# Mutational analysis of an antibody Fv against a Thermanaerovibrio RNA-binding protein

The target is an RNA-binding protein from Thermanaerovibrio.

Target sequence: MGGLGEDVFVPGRLVWVKRGACAGRWCVVLGRDLDGRVLVADGDCRSVLRPKRKNPKHLQPSSVVIEEVARLVSGGGSLNDGRIVSLISTRVGTLGV

Starting Fv, numbered sequentially along each chain: VH: QVQLQQPGADLVRPGVSVKLSCKASGYFFIVGFMNWVKQRPGQGLEWIGMILQLDDQNRLSQKFKDKATLTVDKSSSTAYMQLSSPTSEDSAVYYCARMSFNSQYLDYWGQGTLVTVSA VL: DIVLTQSPASLTVSLGQRATISCRASKSLYYRGNNYLEWYQQKPGQPPKLLIYRASNLDSGIPARFSGSGSRTDFTLTINPVEADDVATYYCQQAYTTFLTFGGGTKLEIK

All structures and binding outcomes here are predicted rather than measured.

## The heavy-chain loops and target residues 30–35

Heavy N58T/F101L/Q104L is predicted to bind much more weakly than the starting design. In CDR-H3, heavy Phe101 lies against target Leu30, Gly31 and Leu39, packing that the smaller leucine loses. Heavy Leu104 adds target Met1 to its Leu4 contact, while heavy position 58 stays peripheral. The lost packing may contribute, but no mutation is isolated.

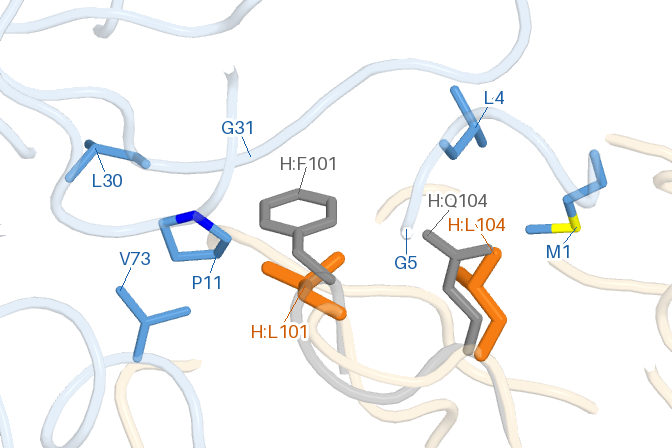
Heavy F101L/Q104L, with old side chains gray, new ones orange and target residues, including Leu4 and Leu30, blue. Only one of the repeated predictions is pictured each time, with dashes for its possible hydrogen bonds; a bond that most other predictions lack is treated as absent in the text.

With heavy F33Q/L52M and light Y36D, the modelled interface deteriorates. Heavy Gln33 gives up the ring's packing against target Asp33 and Leu34, although heavy Met52 now reaches both. Light Asp36 bonds to the target Gly3 backbone but loses the hydrogen bond to target Glu6, which its charge may repel.

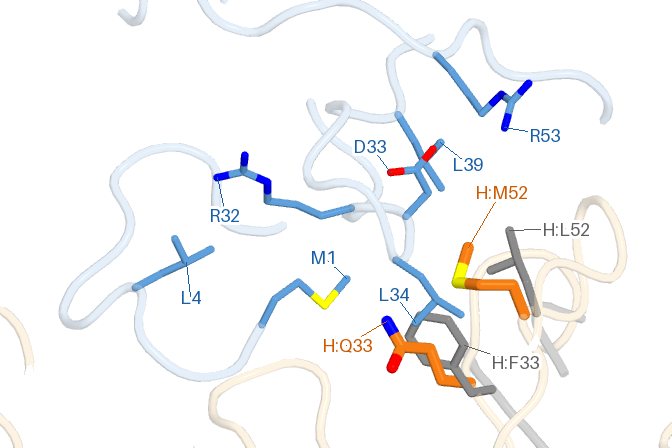
Heavy F33Q/L52M near target Asp33 and Leu34.

Heavy N102R/Q104L is predicted to strengthen binding and becomes the current lead. Where heavy Asn102 touched target Pro11 and Val73, arginine lies along helical Ala70 and Ser74 and forms a salt bridge with Glu67. Heavy Leu104 keeps its predecessor's contact with target Leu4, so the new charge pair is the likelier contributor.

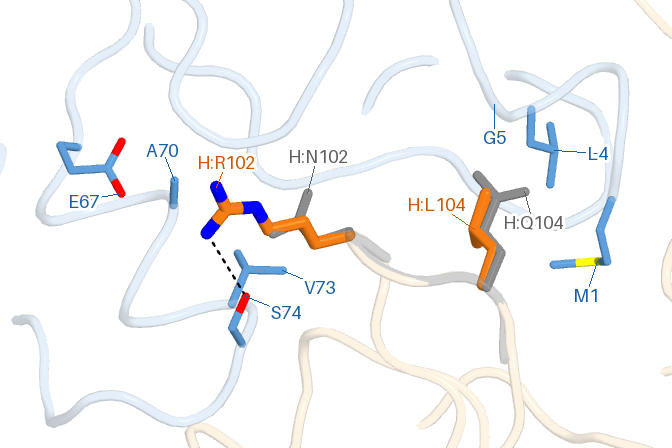
Heavy N102R/Q104L near target Leu4, Glu67 and Ala70.

Heavy Q57T/S100T is predicted to weaken binding greatly. In the current lead, heavy Gln57 of CDR-H2 hydrogen-bonds to target Asp35 and the Leu34 backbone. Threonine may be too short to do so, but this variant cannot be placed reliably, leaving its contacts unknown.

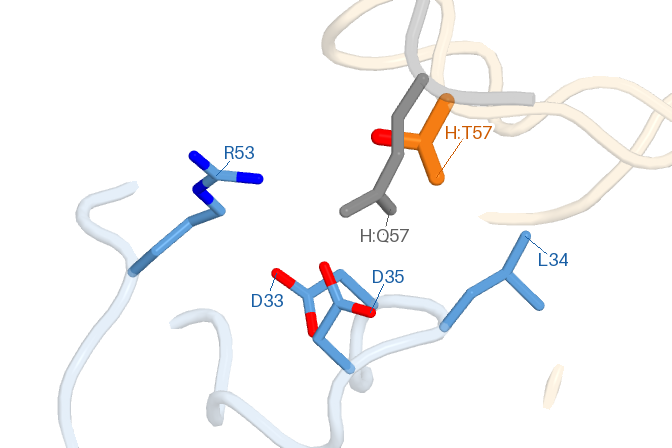
Heavy Q57T near target Leu34 and Asp35.

Heavy F28V with light T97L leaves predicted binding essentially unchanged and is not retained. Heavy Val28 loses the ring's packing against target Val48 and Leu49. A backbone hydrogen bond from light position 97 to target Met1 disappears, while one forms between light Tyr96 and target Gly3, perhaps compensating.

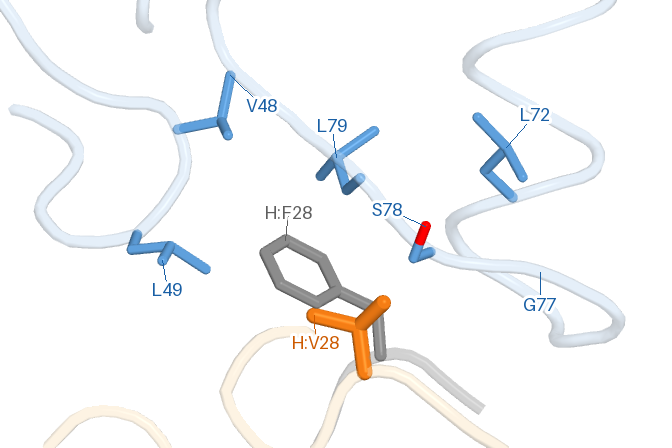
Heavy F28V near target Val48, Leu49 and Leu79.

Heavy V31L/F101L with light R32N is predicted to bind more tightly, and all three mutations enter the current lead. Light Arg32 only grazed the target, whereas asparagine hydrogen-bonds to the target Glu6 backbone. Heavy Leu31 preserves packing against target Leu30 and Val73, and heavy Leu101 keeps only target Gly31. F101L has now accompanied both a loss and a gain, so the ring appears dispensable in this setting.

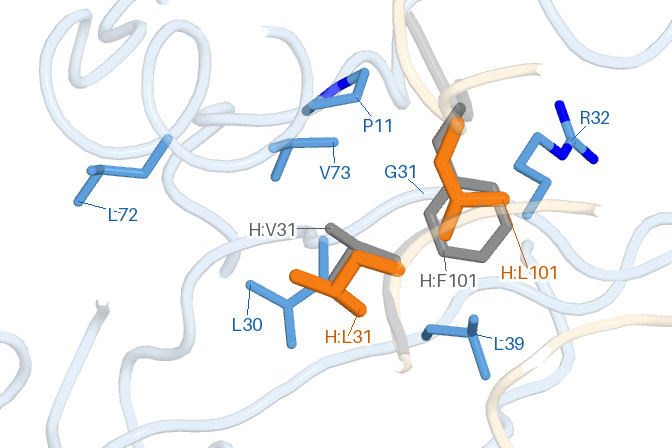
Heavy V31L/F101L near target Leu30, Gly31 and Val73.

## CDR-H2 and its neighbours

The variant carrying heavy Q57T/S100T and light Y30L is predicted to bind far more weakly. Heavy Thr57 loses glutamine's hydrogen bonds to target Asp33, Asp35 and the Leu34 backbone, suggesting that reach matters here. Heavy Thr100 gains contact with target Ser74, and light position 30 has no stable contact in either form.

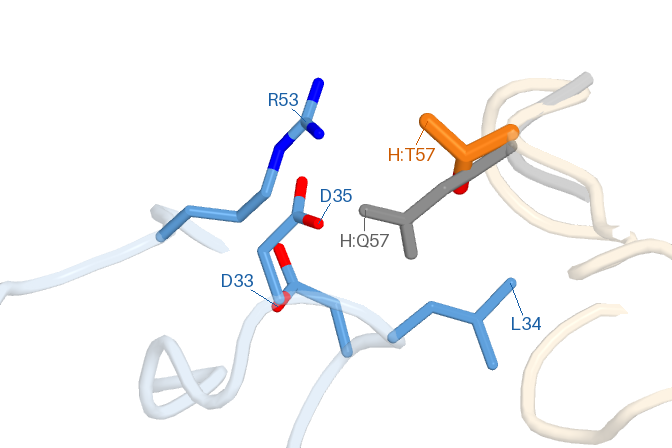
Heavy Q57T near target Asp33, Leu34 and Asp35.

Heavy N58T with light Y31K is predicted to weaken binding. Light Tyr31 rests against target Gly2 and Gly3, which lysine here only brushes. Heavy Thr58 remains marginal, but neighbouring Gln57 loses its bond to target Asp33, so either mutation could be responsible.

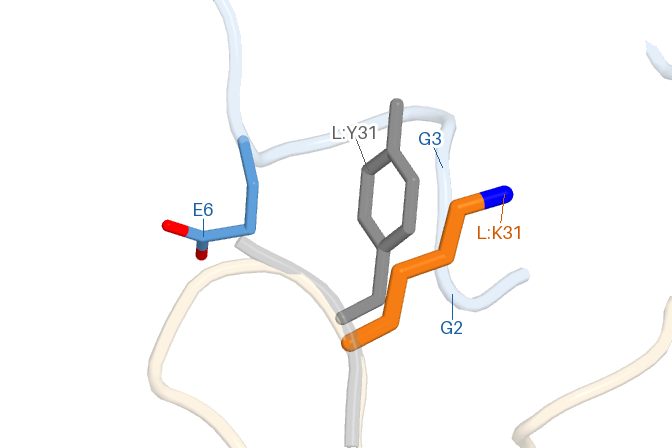
Light Y31K near target Gly2, Gly3 and Glu6.

With heavy L52F/R59H, the modelled interface deteriorates sharply. Heavy His59 still touches target Leu34 but lacks arginine's bond to that backbone and its salt bridge with target Asp35, as expected of a shorter, mostly neutral side chain. New packing of heavy Phe52 against target Asp33 and Leu39 apparently cannot compensate.

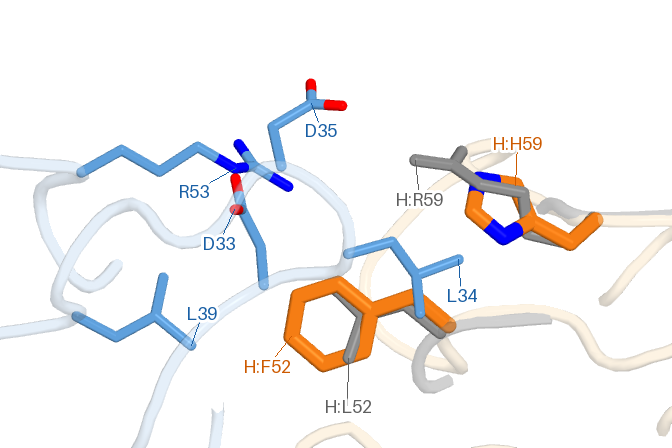
Heavy L52F/R59H near target Asp33, Leu34 and Asp35.

Heavy L31P/F33Y/L54F is predicted to bind much more weakly. Heavy Pro31 keeps leucine's partners, heavy Tyr33 trades target Asp33 for a bond to the Arg32 backbone, and heavy Phe54 adds target Arg50. These contacts explain little of the loss. Proline might distort CDR-H1, where heavy Ile30 leaves target Leu49.

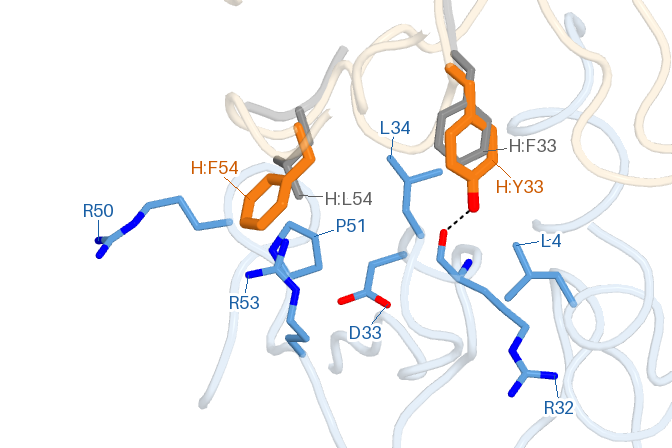
Heavy F33Y/L54F near target Arg32, Leu34 and Pro51.

Heavy F28I/Q57N/S100T is predicted to weaken binding. Heavy Asn57 keeps the bonds to target Leu34 and Asp35 but loses that to Asp33, a partial retention that may explain the milder loss than with threonine. Heavy Ile28 shifts to target Leu72 and Leu79. Heavy Thr100 meets target Ser74, whose backbone bond with heavy Arg98 disappears. Because S100T accompanies each Gln57 mutation, their effects cannot be separated.

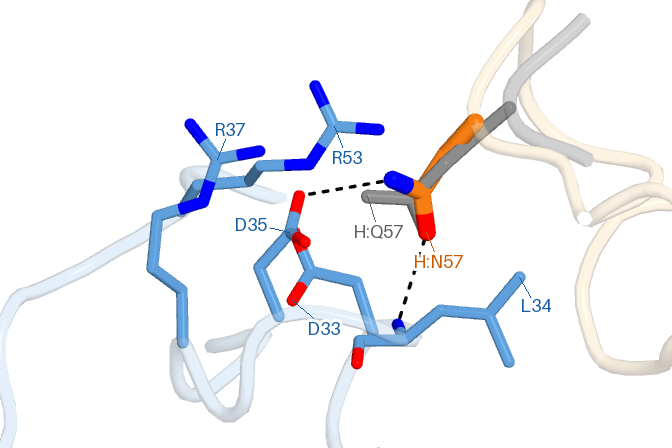
Heavy Q57N near target Asp33, Leu34 and Asp35.

## The target's N-terminus and helix

With heavy F33Y/S100A and light Y36W, the modelled interface deteriorates greatly. Heavy Tyr33 bonds to the target Leu34 backbone but again loses Asp33, heavy Ala100 makes no lasting contact, and light Trp36 keeps target Gly2 without Glu6. The salt bridge from heavy Arg102 to target Glu67 also breaks, so the cost may be spread across several loops.

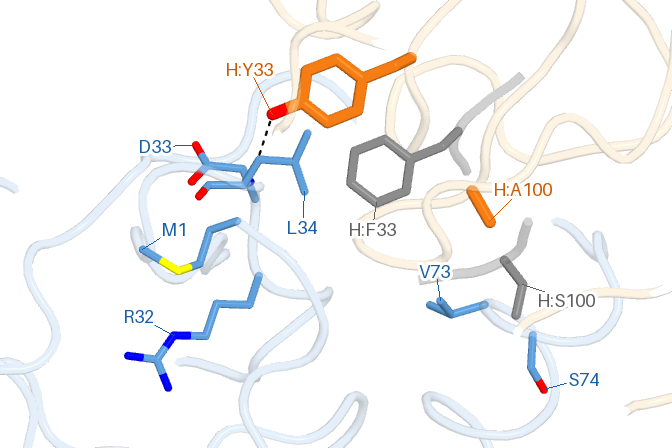
Heavy F33Y/S100A near target Asp33, Leu34 and Ser74.

Heavy G26S/R102F with light Y36V is predicted to bind far more weakly. Heavy Phe102 retains target Pro11 but cannot pair with Glu67, and leaves Ala70 and Ser74. Neither light Val36 nor heavy Ser26 holds a contact. Lost charge pairing on the helix and lost aromatic packing at the N-terminus are both plausible causes.

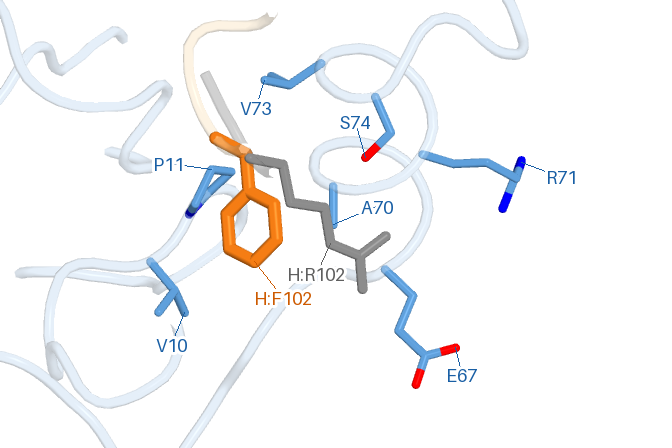
Heavy R102F near target Pro11, Glu67 and Ala70.

Heavy L31I with light T98F is predicted to weaken binding severely. Heavy Ile31 keeps the same partners, while light Phe98 in CDR-L3 exchanges target Met1 for Leu4. Heavy Phe33, Met50 and Met99 all lose target Met1 too, suggesting that the bulky ring displaces it from between the chains.

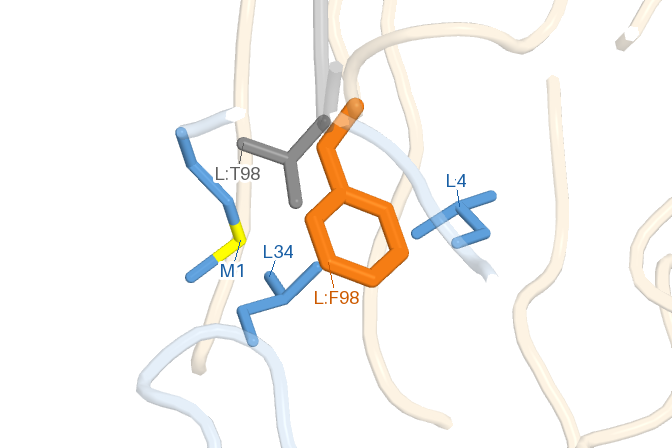
Light T98F near target Met1, Leu4 and Leu34.

For heavy D55E with light Y36R, the modelled interface deteriorates sharply. Heavy Glu55 preserves the salt bridge with target Arg53, but its extra length brings negative charge close to target Asp33. Light Arg36 replaces packing against target Gly2 and Glu6 with a bond to the Leu4 backbone. Repulsion and lost packing may both contribute.

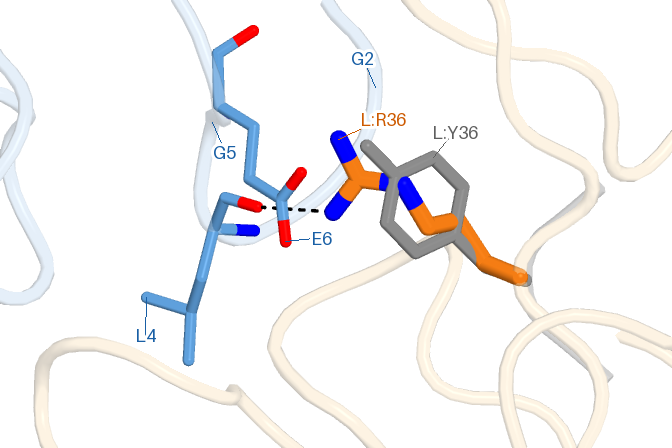
Light Y36R near target Gly2, Leu4 and Glu6.

Heavy F28I with light Y31K/Y36W is predicted to bind more tightly and becomes the current lead. Heavy Ile28 moves from target Val48 and Leu49 to Leu79. Light Trp36 covers target Gly2 and Gly5, light Lys31 maintains packing against target Gly2 and Gly3, and light Asn32 gains a bond to the Gly2 backbone. A broad indole may suit the exposed backbone of this glycine-rich stretch. Yet each mutation appeared earlier in a variant with weaker predicted binding, so the accompanying changes seem to matter.

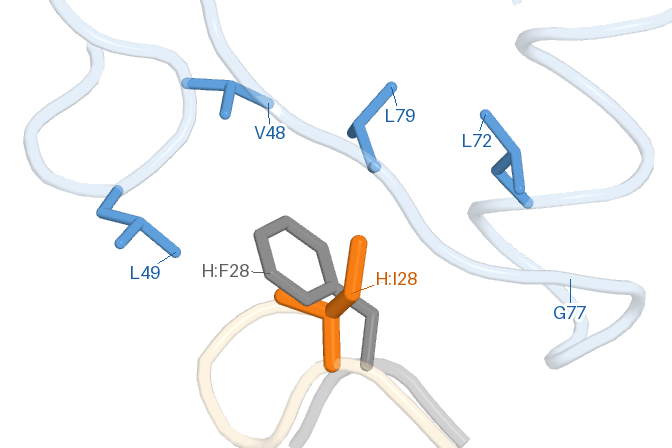
Heavy F28I near target Val48, Leu49 and Leu79.

Heavy Y27F/L104A with light L100F is predicted to bind more weakly than this new lead. Heavy Ala104 loses target Leu4 and, like light Phe100, contacts target Met1, while heavy position 27 stays peripheral. Light Trp36 also loses target Gly5, suggesting a poorer fit around the N-terminus.

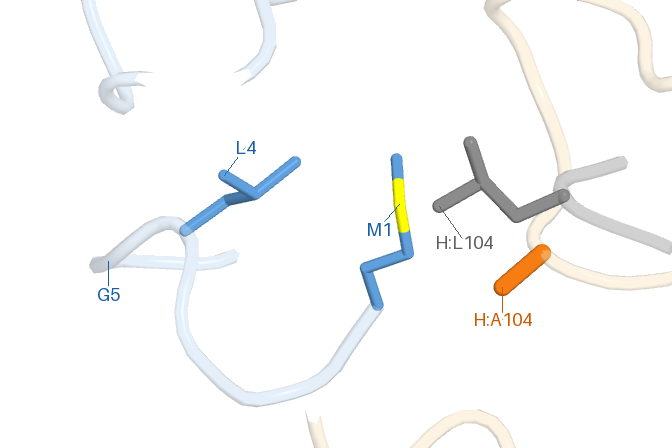
Heavy L104A near target Met1, Leu4 and Gly5.

With heavy L54A and light Y96L/L100P, the modelled interface deteriorates. Heavy Ala54 no longer reaches target Pro51, and light Pro100 loses a faint contact with target Met1. Light Leu96 keeps the backbone bond to target Gly2 and adds one to Met1, so the lost packing or proline's rigidity is the likelier cause.

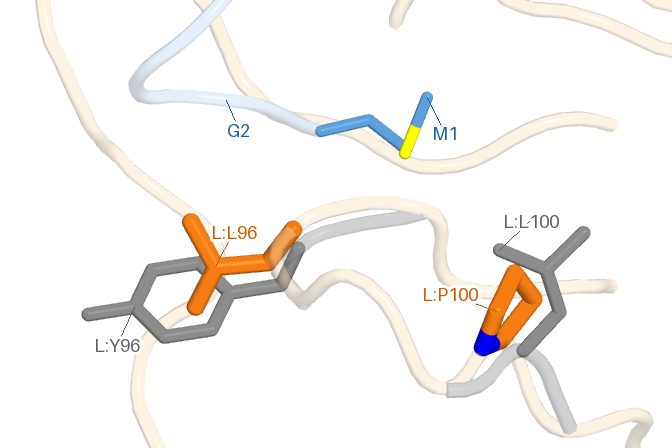
Light Y96L/L100P near target Met1 and Gly2.

## The whole interface

The best design carries heavy F28I/V31L/F101L/N102R/Q104L and light Y31K/R32N/Y36W. It is predicted to bind much more tightly than the starting Fv, with a confidently modelled interface.

Final sequence: VH: QVQLQQPGADLVRPGVSVKLSCKASGYIFILGFMNWVKQRPGQGLEWIGMILQLDDQNRLSQKFKDKATLTVDKSSSTAYMQLSSPTSEDSAVYYCARMSLRSLYLDYWGQGTLVTVSA VL: DIVLTQSPASLTVSLGQRATISCRASKSLYKNGNNWLEWYQQKPGQPPKLLIYRASNLDSGIPARFSGSGSRTDFTLTINPVEADDVATYYCQQAYTTFLTFGGGTKLEIK

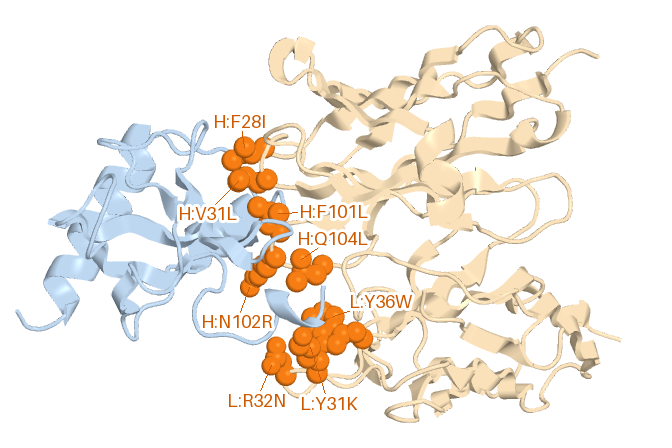
The final complex, with the target pale blue, the binder pale orange and mutated side chains as orange spheres.

Because every variant combines mutations, the preferences of single positions remain inferences. Around target Asp33, Leu34 and Asp35, the predictions favor phenylalanine at heavy 33 and long hydrogen-bond donors, heavy Gln57 and Arg59. They also favor charge pairs between heavy Asp55 and target Arg53, and between heavy Arg102 and target Glu67. Aliphatic side chains at heavy 28, 31, 54 and 104 cover the target's hydrophobic patches. At the target's N-terminus, the favored arrangement is an aromatic residue at light 36, an amide at light 32, backbone pairing through light 95–97 and a small residue at light 98 that leaves room for target Met1.

The predictions disfavor variants that shorten heavy 57 or 59, lengthen heavy Asp55, remove the charge at heavy 102, add polarity at heavy 33, trim heavy 54 or 104 to alanine, lose the ring at light 36 or crowd light 98.